# Mutating an antibody Fv against a YgiT-type zinc finger

The target is a YgiT-type zinc finger domain-containing protein from Hymenobacter.

Target sequence: MSKCLTCRAGDMVAGHTTVTFTKNDRVTIFRQVPALVCDCCGDYSLSLDVTDQLLQEAKNAEQRGVQVEIVNWQIAA

Starting Fv, numbered sequentially along each chain: VH: QVQLVESGGGLVKPGGSLRLSCVSSGFDPNYKIDSWVRQAPGGGLEWVANIYRGKGKVYYVDSVKGRFTSSRDNTKNSLFLQLNSLRAEDTGIYYCTRLGRDTENWGQGTLVTVSS VL: DVVLTQSPLSLPVILGQPASISCRSSQSLVDDDGNNFLNWFQQRPGQSPRRLIYKASNRDSGVPERFSGSGSGTDFTLEISRVEAEDVGIYYCMQYFDYSRTFGQGTKVEIK

The two are predicted to dock like this:
Amino acid sequence: MSKCLTCRAGDMVAGHTTVTFTKNDRVTIFRQVPALVCDCCGDYSLSLDVTDQLLQEAKNAEQRGVQVEIVNWQIAA
Amino acid sequence: QVQLVESGGGLVKPGGSLRLSCVSSGFDPNYKIDSWVRQAPGGGLEWVANIYRGKGKVYYVDSVKGRFTSSRDNTKNSLFLQLNSLRAEDTGIYYCTRLGRDTENWGQGTLVTVSS
Amino acid sequence: DVVLTQSPLSLPVILGQPASISCRSSQSLVDDDGNNFLNWFQQRPGQSPRRLIYKASNRDSGVPERFSGSGSGTDFTLEISRVEAEDVGIYYCMQYFDYSRTFGQGTKVEIK
């Protein structure tokens, strides 16, 4: 367990978070993303694999041209 | 963009009480920490309290423990600071702040003057 | 308790010239991964403080490139490469190594 880099008061615990991307007035919201989450302030840390998947999906959402999108996290098999 | 507006400051005698409010506007569902920071005459800044989103814990600087209480009412988008047993050294401008993931916002401050 | 000592406390500057503010901590503010838990704030006359630099060296969004932070552990510096008139104000360092927060005394920057 590591101490939260944001609040310095909580521990980073396995959980899920909502990640919001805002670019060029587009909003993409990813729900239920696997993360380490601070048990005090709620800030999060994502693994490299999860980060890579989110970046790719955010790029795909940009190409769809949707102004606002809410996407549930899909567990890769 | 988050905007913060403090109110409730005023002139009070030593031993008196005030209740400060901080109303937030603008959508930031992922903010992490609300704080109270005060600025003494002459410019010094002092952190007073942190209110953590996740657990709702409040941490206070030692000089105000037992005298000040902070709370949050999410239905009113409001943060409160109850100031009890006020002393001359509590005089200053009280700011509320909000730390988000990538941002830190400050209100304009509200003046508290503790004087006989 | 962590004490931050700023130097100088008063800094008269010449427009267009560089300026430098030091912040020294009584305790190390760096963790095992090299993160430095020190921020810099600017307060212009009549305004609320504004964060300029977080984690010692990262500029906040909208902060001009003439501002830079450096240092690690106990010694930190804020630099303004070319001072402009709007840079007048009081500058504070703040530490958040643990749950507590403390500020330096402030450095007042004013034009000669």

All structures and binding effects here are computed predictions, not measurements.

## Variant 1

R to M at VH position 53, together with Y to E at VL position 96, is predicted to impair binding. Originally, VH R53 only grazes target C40 and C41, while VL Y96 packs against target R8. Glutamate might seem a natural partner for arginine, but the variant has no reliable pose, and either mutation could be responsible.

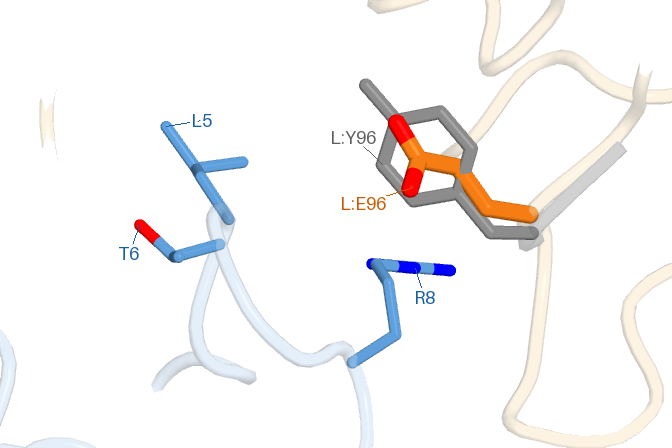
VL Y to E at position 96 near target L5, T6 and R8, with the old side chain gray, the new one orange and target residues blue. Throughout, dashed lines are the polar contacts of just the one model drawn; only those that persist from model to model count as bonds in the text.

## Variant 2

G to K at VH position 54 is predicted to improve binding. This CDR-H2 glycine forms a backbone-to-backbone hydrogen bond with target C40. Lysine keeps that bond and adds packing against target C40, C41 and G42, although VH K55 loses touch with target D39. The long side chain probably helps by covering surface that glycine leaves bare. This becomes the incumbent, the best design so far.

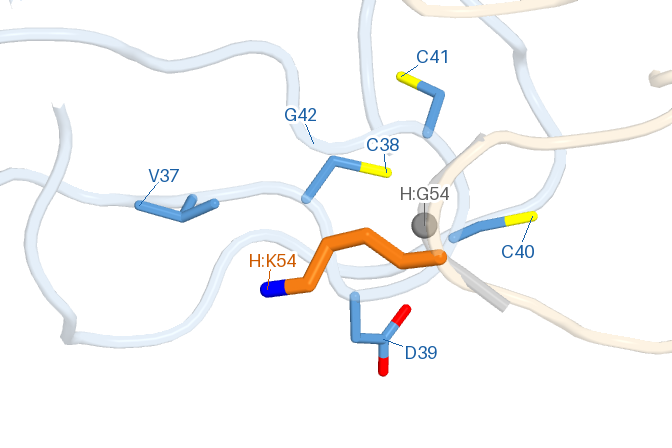
VH G to K at position 54 beside target V37 through G42.

## Variant 3

The prediction for F to A at VL position 37 is harmful. The CDR-L1 phenylalanine lies against target L5 and R8, whereas alanine hardly reaches R8. Other contacts appear: VL D31 forms a salt bridge with target R8, VL D33 meets target L5, and VH Y59 meets target A9. Apparently they cannot replace the ring's broad nonpolar face, so VL F37 stays.

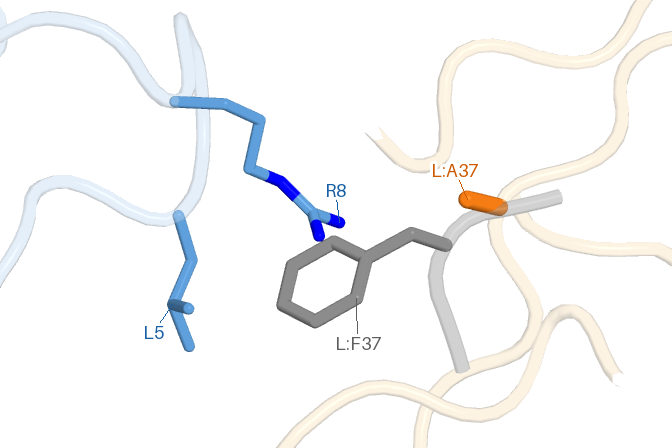
VL F to A at position 37 with target L5 and R8.

## Variant 4

Y to M at VH position 52 is predicted to be harmless, with no clear gain. Tyrosine packs against target C7, A9, C40 and C41. Flexible, nonpolar methionine keeps the cysteine contacts but gives up A9, which VH Y59 picks up, while VH K54 reaches target D39. The trade looks even, and the incumbent keeps tyrosine.

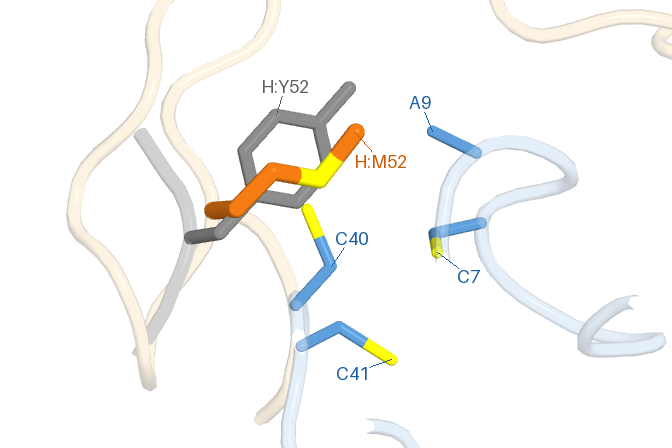
VH Y to M at position 52 among target C7, A9, C40 and C41.

## Variant 5

Two CDR-H1 mutations, N to F at VH position 30 and K to S at VH position 32, are together predicted to be helpful. VH N30 donates a hydrogen bond to the backbone of target T18; phenylalanine instead rests on target G42 and D43. VH K32 touches target T6, C41, G42 and D43 and forms a salt bridge with D43; serine touches only C41.

VH R53 also gains a hydrogen bond to the target G42 backbone, while VH K54 stops packing on target C40. The smaller serine may make room for the ring, but neither mutation can be credited alone. Both enter the incumbent.

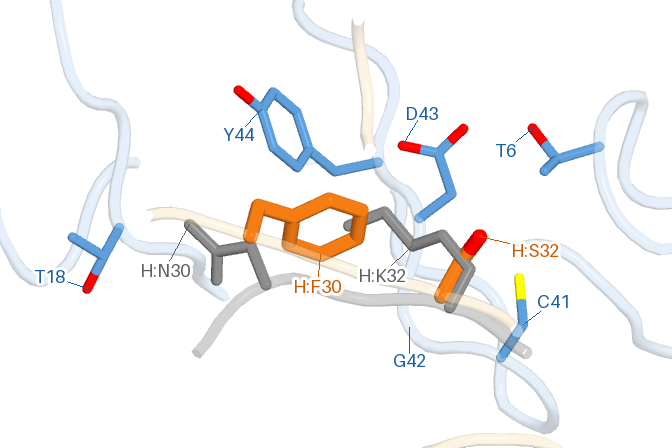
VH N to F at position 30 and K to S at position 32, with target T6, T18 and C41 through Y44.

## Variant 6

S to D at VH position 32 is predicted to impair binding severely. Serine sits against target C41, and with aspartate the complex cannot be placed with confidence. A negative charge close to target D43 is a plausible cause. The incumbent stands.

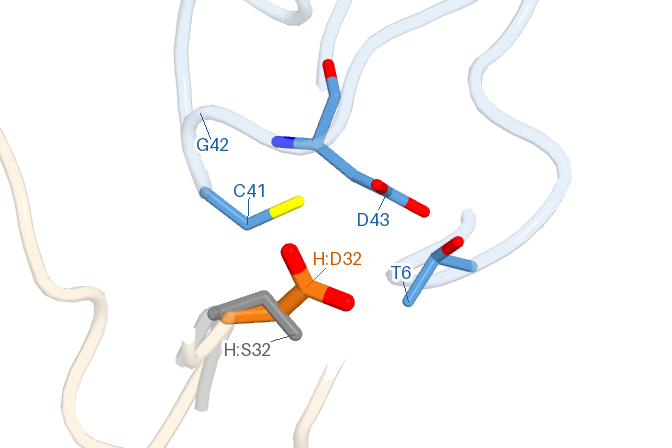
VH S to D at position 32, laid onto the earlier design's pose, near target T6, C41, G42 and D43.

## Variant 7

Combining S to Y at VH position 32 with Y to N at VH position 52 is predicted to be very harmful. Both original residues touch target C41, and VH Y52 also covers target C7, A9 and C40. No dependable pose remains. Crowding at 32 or lost nonpolar cover at 52 could each explain it.

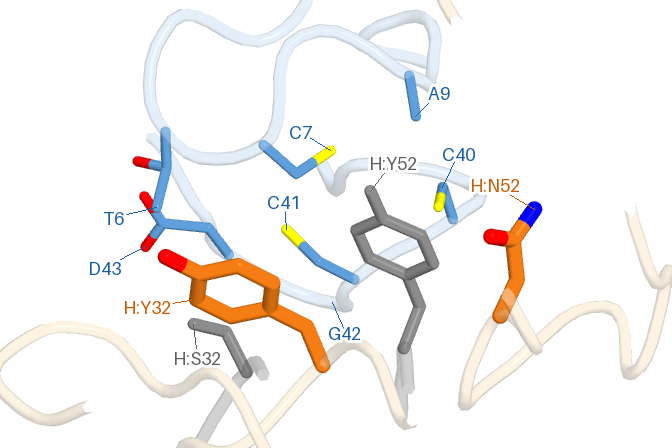
VH S to Y at position 32 and Y to N at position 52, around target C7, C40, C41 and their neighbors.

## Variant 8

Y to F at VH position 52 plus R to K at VH position 53 is predicted to impair binding. Phenylalanine keeps tyrosine's packing on target C7, A9, C40 and C41. Lysine retains arginine's charge but loses the hydrogen bond to the target G42 backbone, merely brushing C40 and C41. That hints at a role for the guanidinium group, though the missing tyrosine hydroxyl could matter too. Neither mutation is kept.

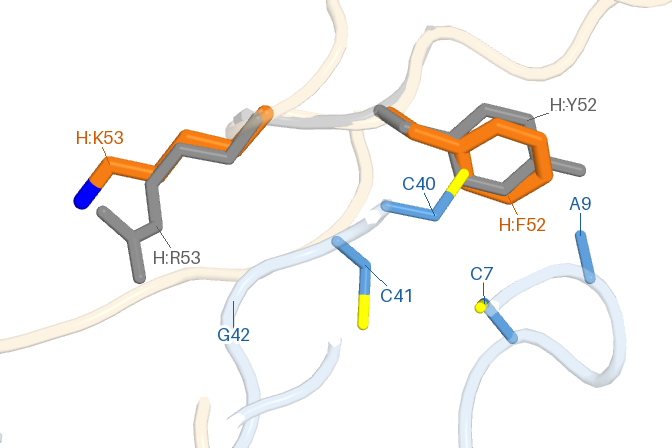
VH Y to F at position 52 and R to K at position 53, with target C7, A9 and C40 through G42.

## Variant 9

With D to H at VL position 98, predicted binding is greatly impaired. This CDR-L3 aspartate forms a salt bridge with target K3 in the starting design, but only skims K3, C7 and R8 in the incumbent. Histidine yields no trustworthy pose. Such light contact hardly explains the damage, though negative charge near target K3 and R8 may count.

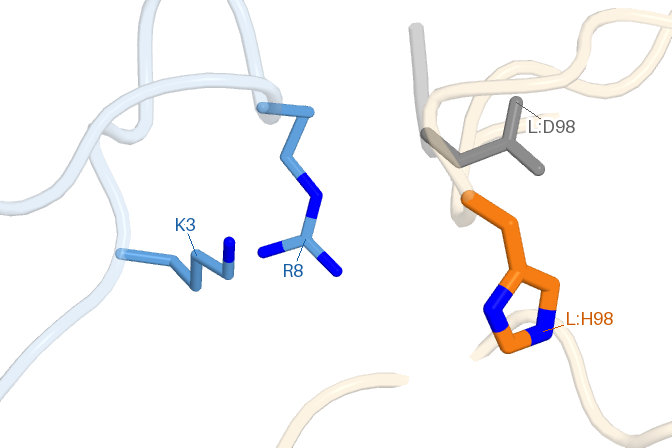
VL D to H at position 98 near target K3 and R8.

## Variant 10

Y to V at VL position 96 is predicted to be strongly harmful. In the incumbent, tyrosine has just glancing contact with target L5, T6 and R8, yet valine leaves the pose uncertain. The ring may support CDR-L3 in ways its target contacts do not show. Tyrosine stays.

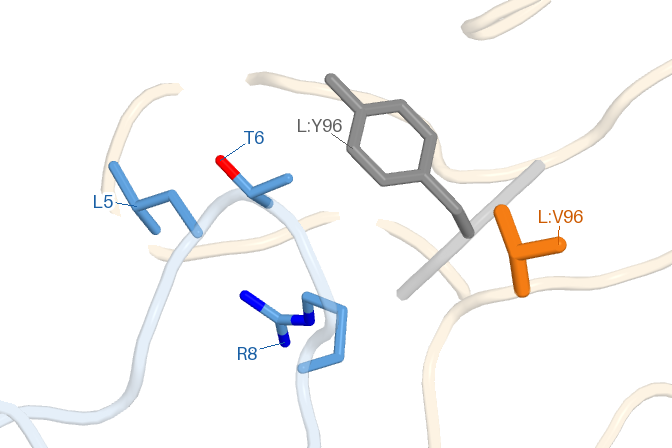
VL Y to V at position 96 beside target L5, T6 and R8.

## Variant 11

Pairing R to L at VH position 53 with F to N at VL position 37 is predicted to impair binding badly. Leucine's side chain cannot make arginine's hydrogen bond to target G42, and small, polar asparagine is a poor substitute for a ring against target L5 and R8. No convincing pose emerges, and the blame cannot be divided.

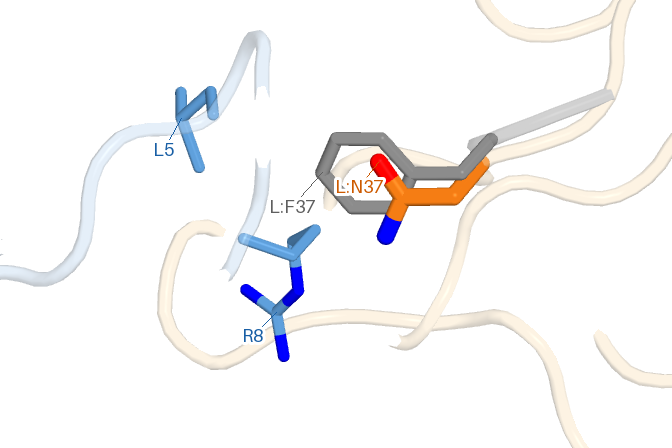
VL F to N at position 37 with target L5 and R8.

## Variant 12

S to G at VH position 32 is predicted to do substantial harm. Serine's packing on target C41 gives way to a backbone-to-backbone hydrogen bond with that residue. VH Y31 now meets target G42, D43 and Y44, but VH F30 leaves G42 and D43, and VH R53 loses its bond to G42. Glycine's flexibility probably lets CDR-H1 rearrange at a net cost, so serine remains.

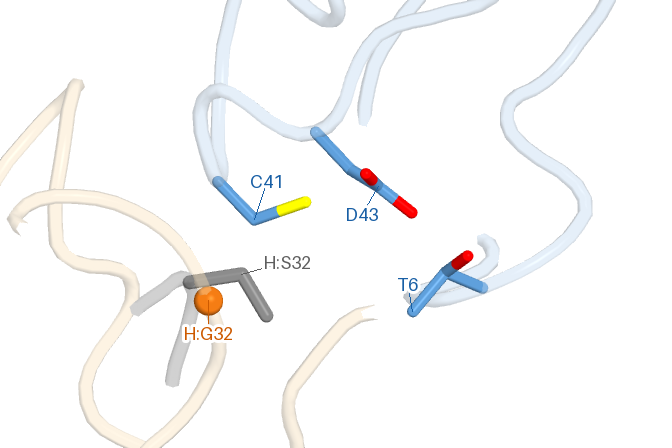
VH S to G at position 32 near target T6, C41 and D43.

## Variant 13

Y to L at VH position 52 with F to W at VL position 37 is predicted to be highly harmful. The original rings cover target C7, A9, C40 and C41 on the VH side and target L5 and R8 on the VL side. Both replacements are hydrophobic, yet no firm pose is found. Leucine's branching or tryptophan's bulk may fit poorly.

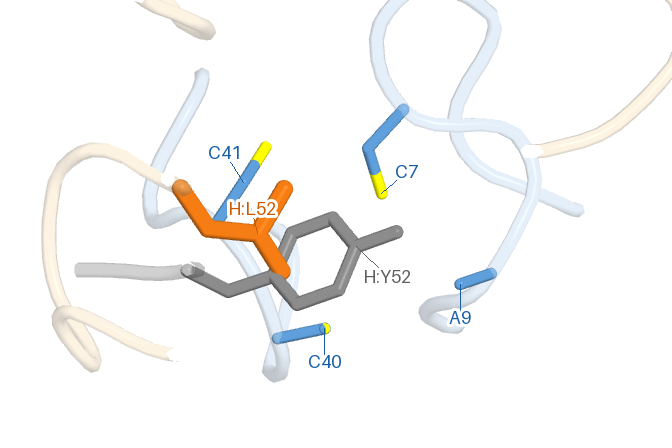
VH Y to L at position 52 with target C7, A9, C40 and C41.

## Variant 14

Predicted binding is impaired by L to F at VH position 99. This CDR-H3 leucine grazes target T6, while phenylalanine makes no consistent target contact. VH R53 gains a hydrogen bond to the target C41 backbone, VH R101 packs on target D43, and VL Y96 on target R8. However, VH F30 comes off target G42 and D43, and VH R101 loses a hydrogen bond to target Y44. The extra bulk seems to act indirectly, by shifting nearby loops. Leucine is retained.

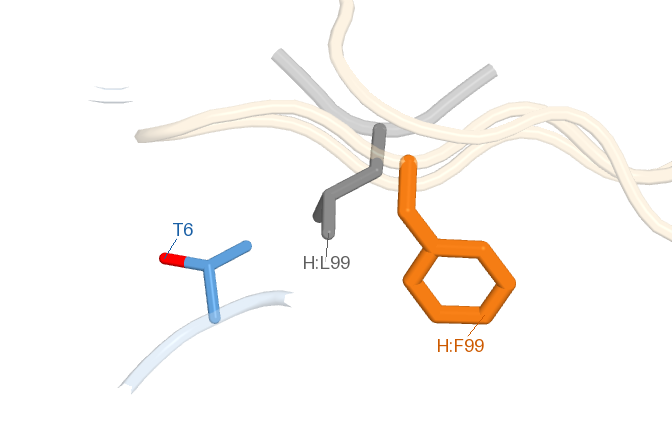
VH L to F at position 99 near target T6.

## Variant 15

R to I at VL position 101 is predicted to impair binding sharply. This CDR-L3 arginine hydrogen-bonds to the target C7 backbone in the starting design, though it only brushes target T6 and C7 in the incumbent. Isoleucine gives no reliable pose. Losing a long polar side chain may matter, but the incumbent's contacts do not explain so large an effect.

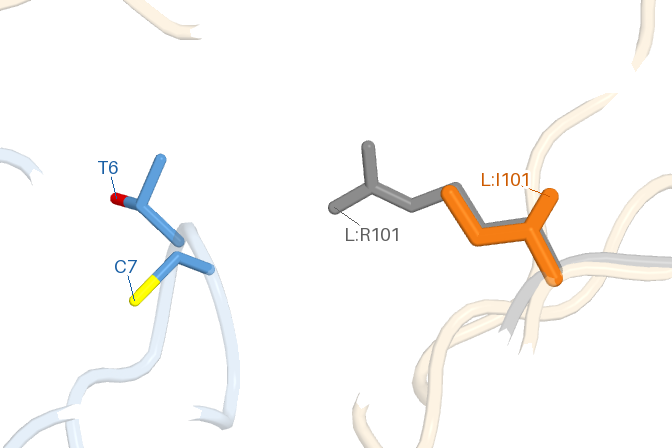
VL R to I at position 101, laid onto the earlier design's pose, with target T6 and C7.

## Variant 16

F to I at VH position 30 alongside R to T at VH position 53 is predicted to be very harmful. Isoleucine gives up the ring's packing on target G42 and D43 and only grazes target T17 and T18. Threonine lacks arginine's bond to target G42 and skims C40 and C41. VH L99 gains packing on target T6, apparently too little to offset these losses around G42. The incumbent is unchanged.

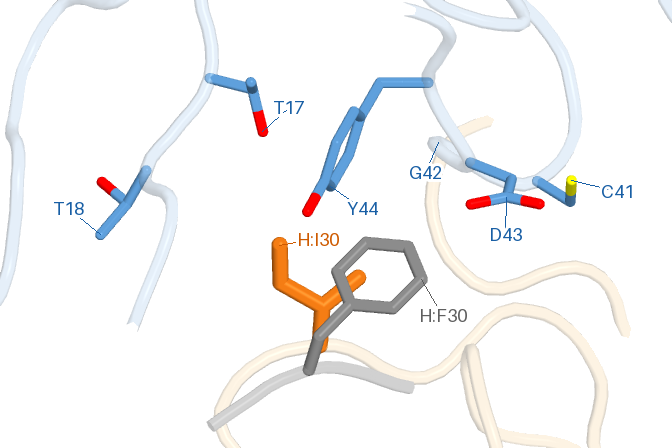
VH F to I at position 30, with target T17, T18 and C41 through Y44.

## Variant 17

Y to M at VH position 52, now on the VH F30 and S32 background, is predicted to improve binding. As in variant 4, methionine holds target C7, C40 and C41 and releases A9. This time VH I33 gains packing on target T6, and VL N35 on target L5. Methionine's flexibility may let the Fv settle better once CDR-H1 has changed, so a neutral mutation can be worth retesting. It joins the incumbent.

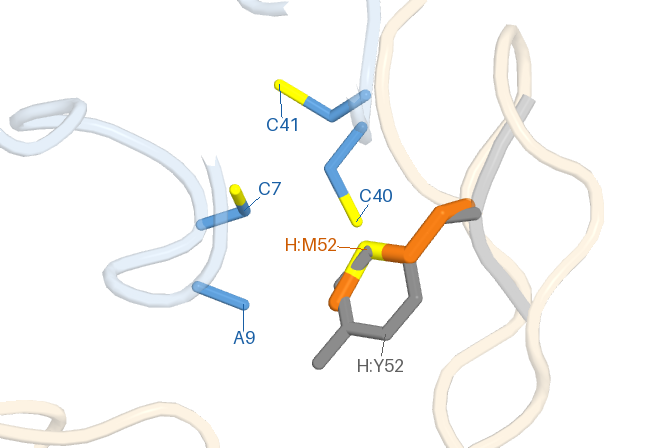
VH Y to M at position 52 against target C7, A9, C40 and C41.

## What the predictions favor

Variant 17 is the best design overall, carrying VH F30, S32, M52 and K54. It has a confidently modelled interface and is predicted to bind far better than the starting Fv.

Final sequence: VH: QVQLVESGGGLVKPGGSLRLSCVSSGFDPFYSIDSWVRQAPGGGLEWVANIMRKKGKVYYVDSVKGRFTSSRDNTKNSLFLQLNSLRAEDTGIYYCTRLGRDTENWGQGTLVTVSS VL: DVVLTQSPLSLPVILGQPASISCRSSQSLVDDDGNNFLNWFQQRPGQSPRRLIYKASNRDSGVPERFSGSGSGTDFTLEISRVEAEDVGIYYCMQYFDYSRTFGQGTKVEIK

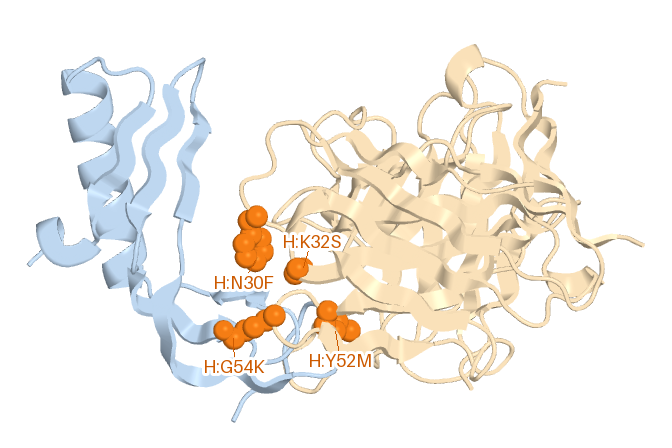
The final complex, with the target pale blue, the binder pale orange and side chains that differ from the start as orange spheres.

Around target C7, C40 and C41, the predictions favor flexible nonpolar cover from VH M52 and a long side chain such as lysine at VH 54, with VH K54 and K55 hydrogen-bonding to C40 backbone to backbone. Along target G42 through Y44, they favor a ring at VH 30 paired with serine at VH 32. VH R53 bonds to the G42 backbone, though it was only ever replaced alongside another mutation. VH R101, never mutated, supplies a salt bridge to D43 and a bond to the Y44 backbone.

At the target's N-terminal loop, the favored arrangement is VL F37 against L5 and R8, a backbone hydrogen bond involving VL F97 and target R8, and acidic VL D98 opposite K3.

The predictions argue against aspartate or glycine at VH 32, a bulky ring at VH 99, and trimming VL F37. They also favor keeping VL Y96, D98 and R101, where even lightly touching side chains are costly to replace.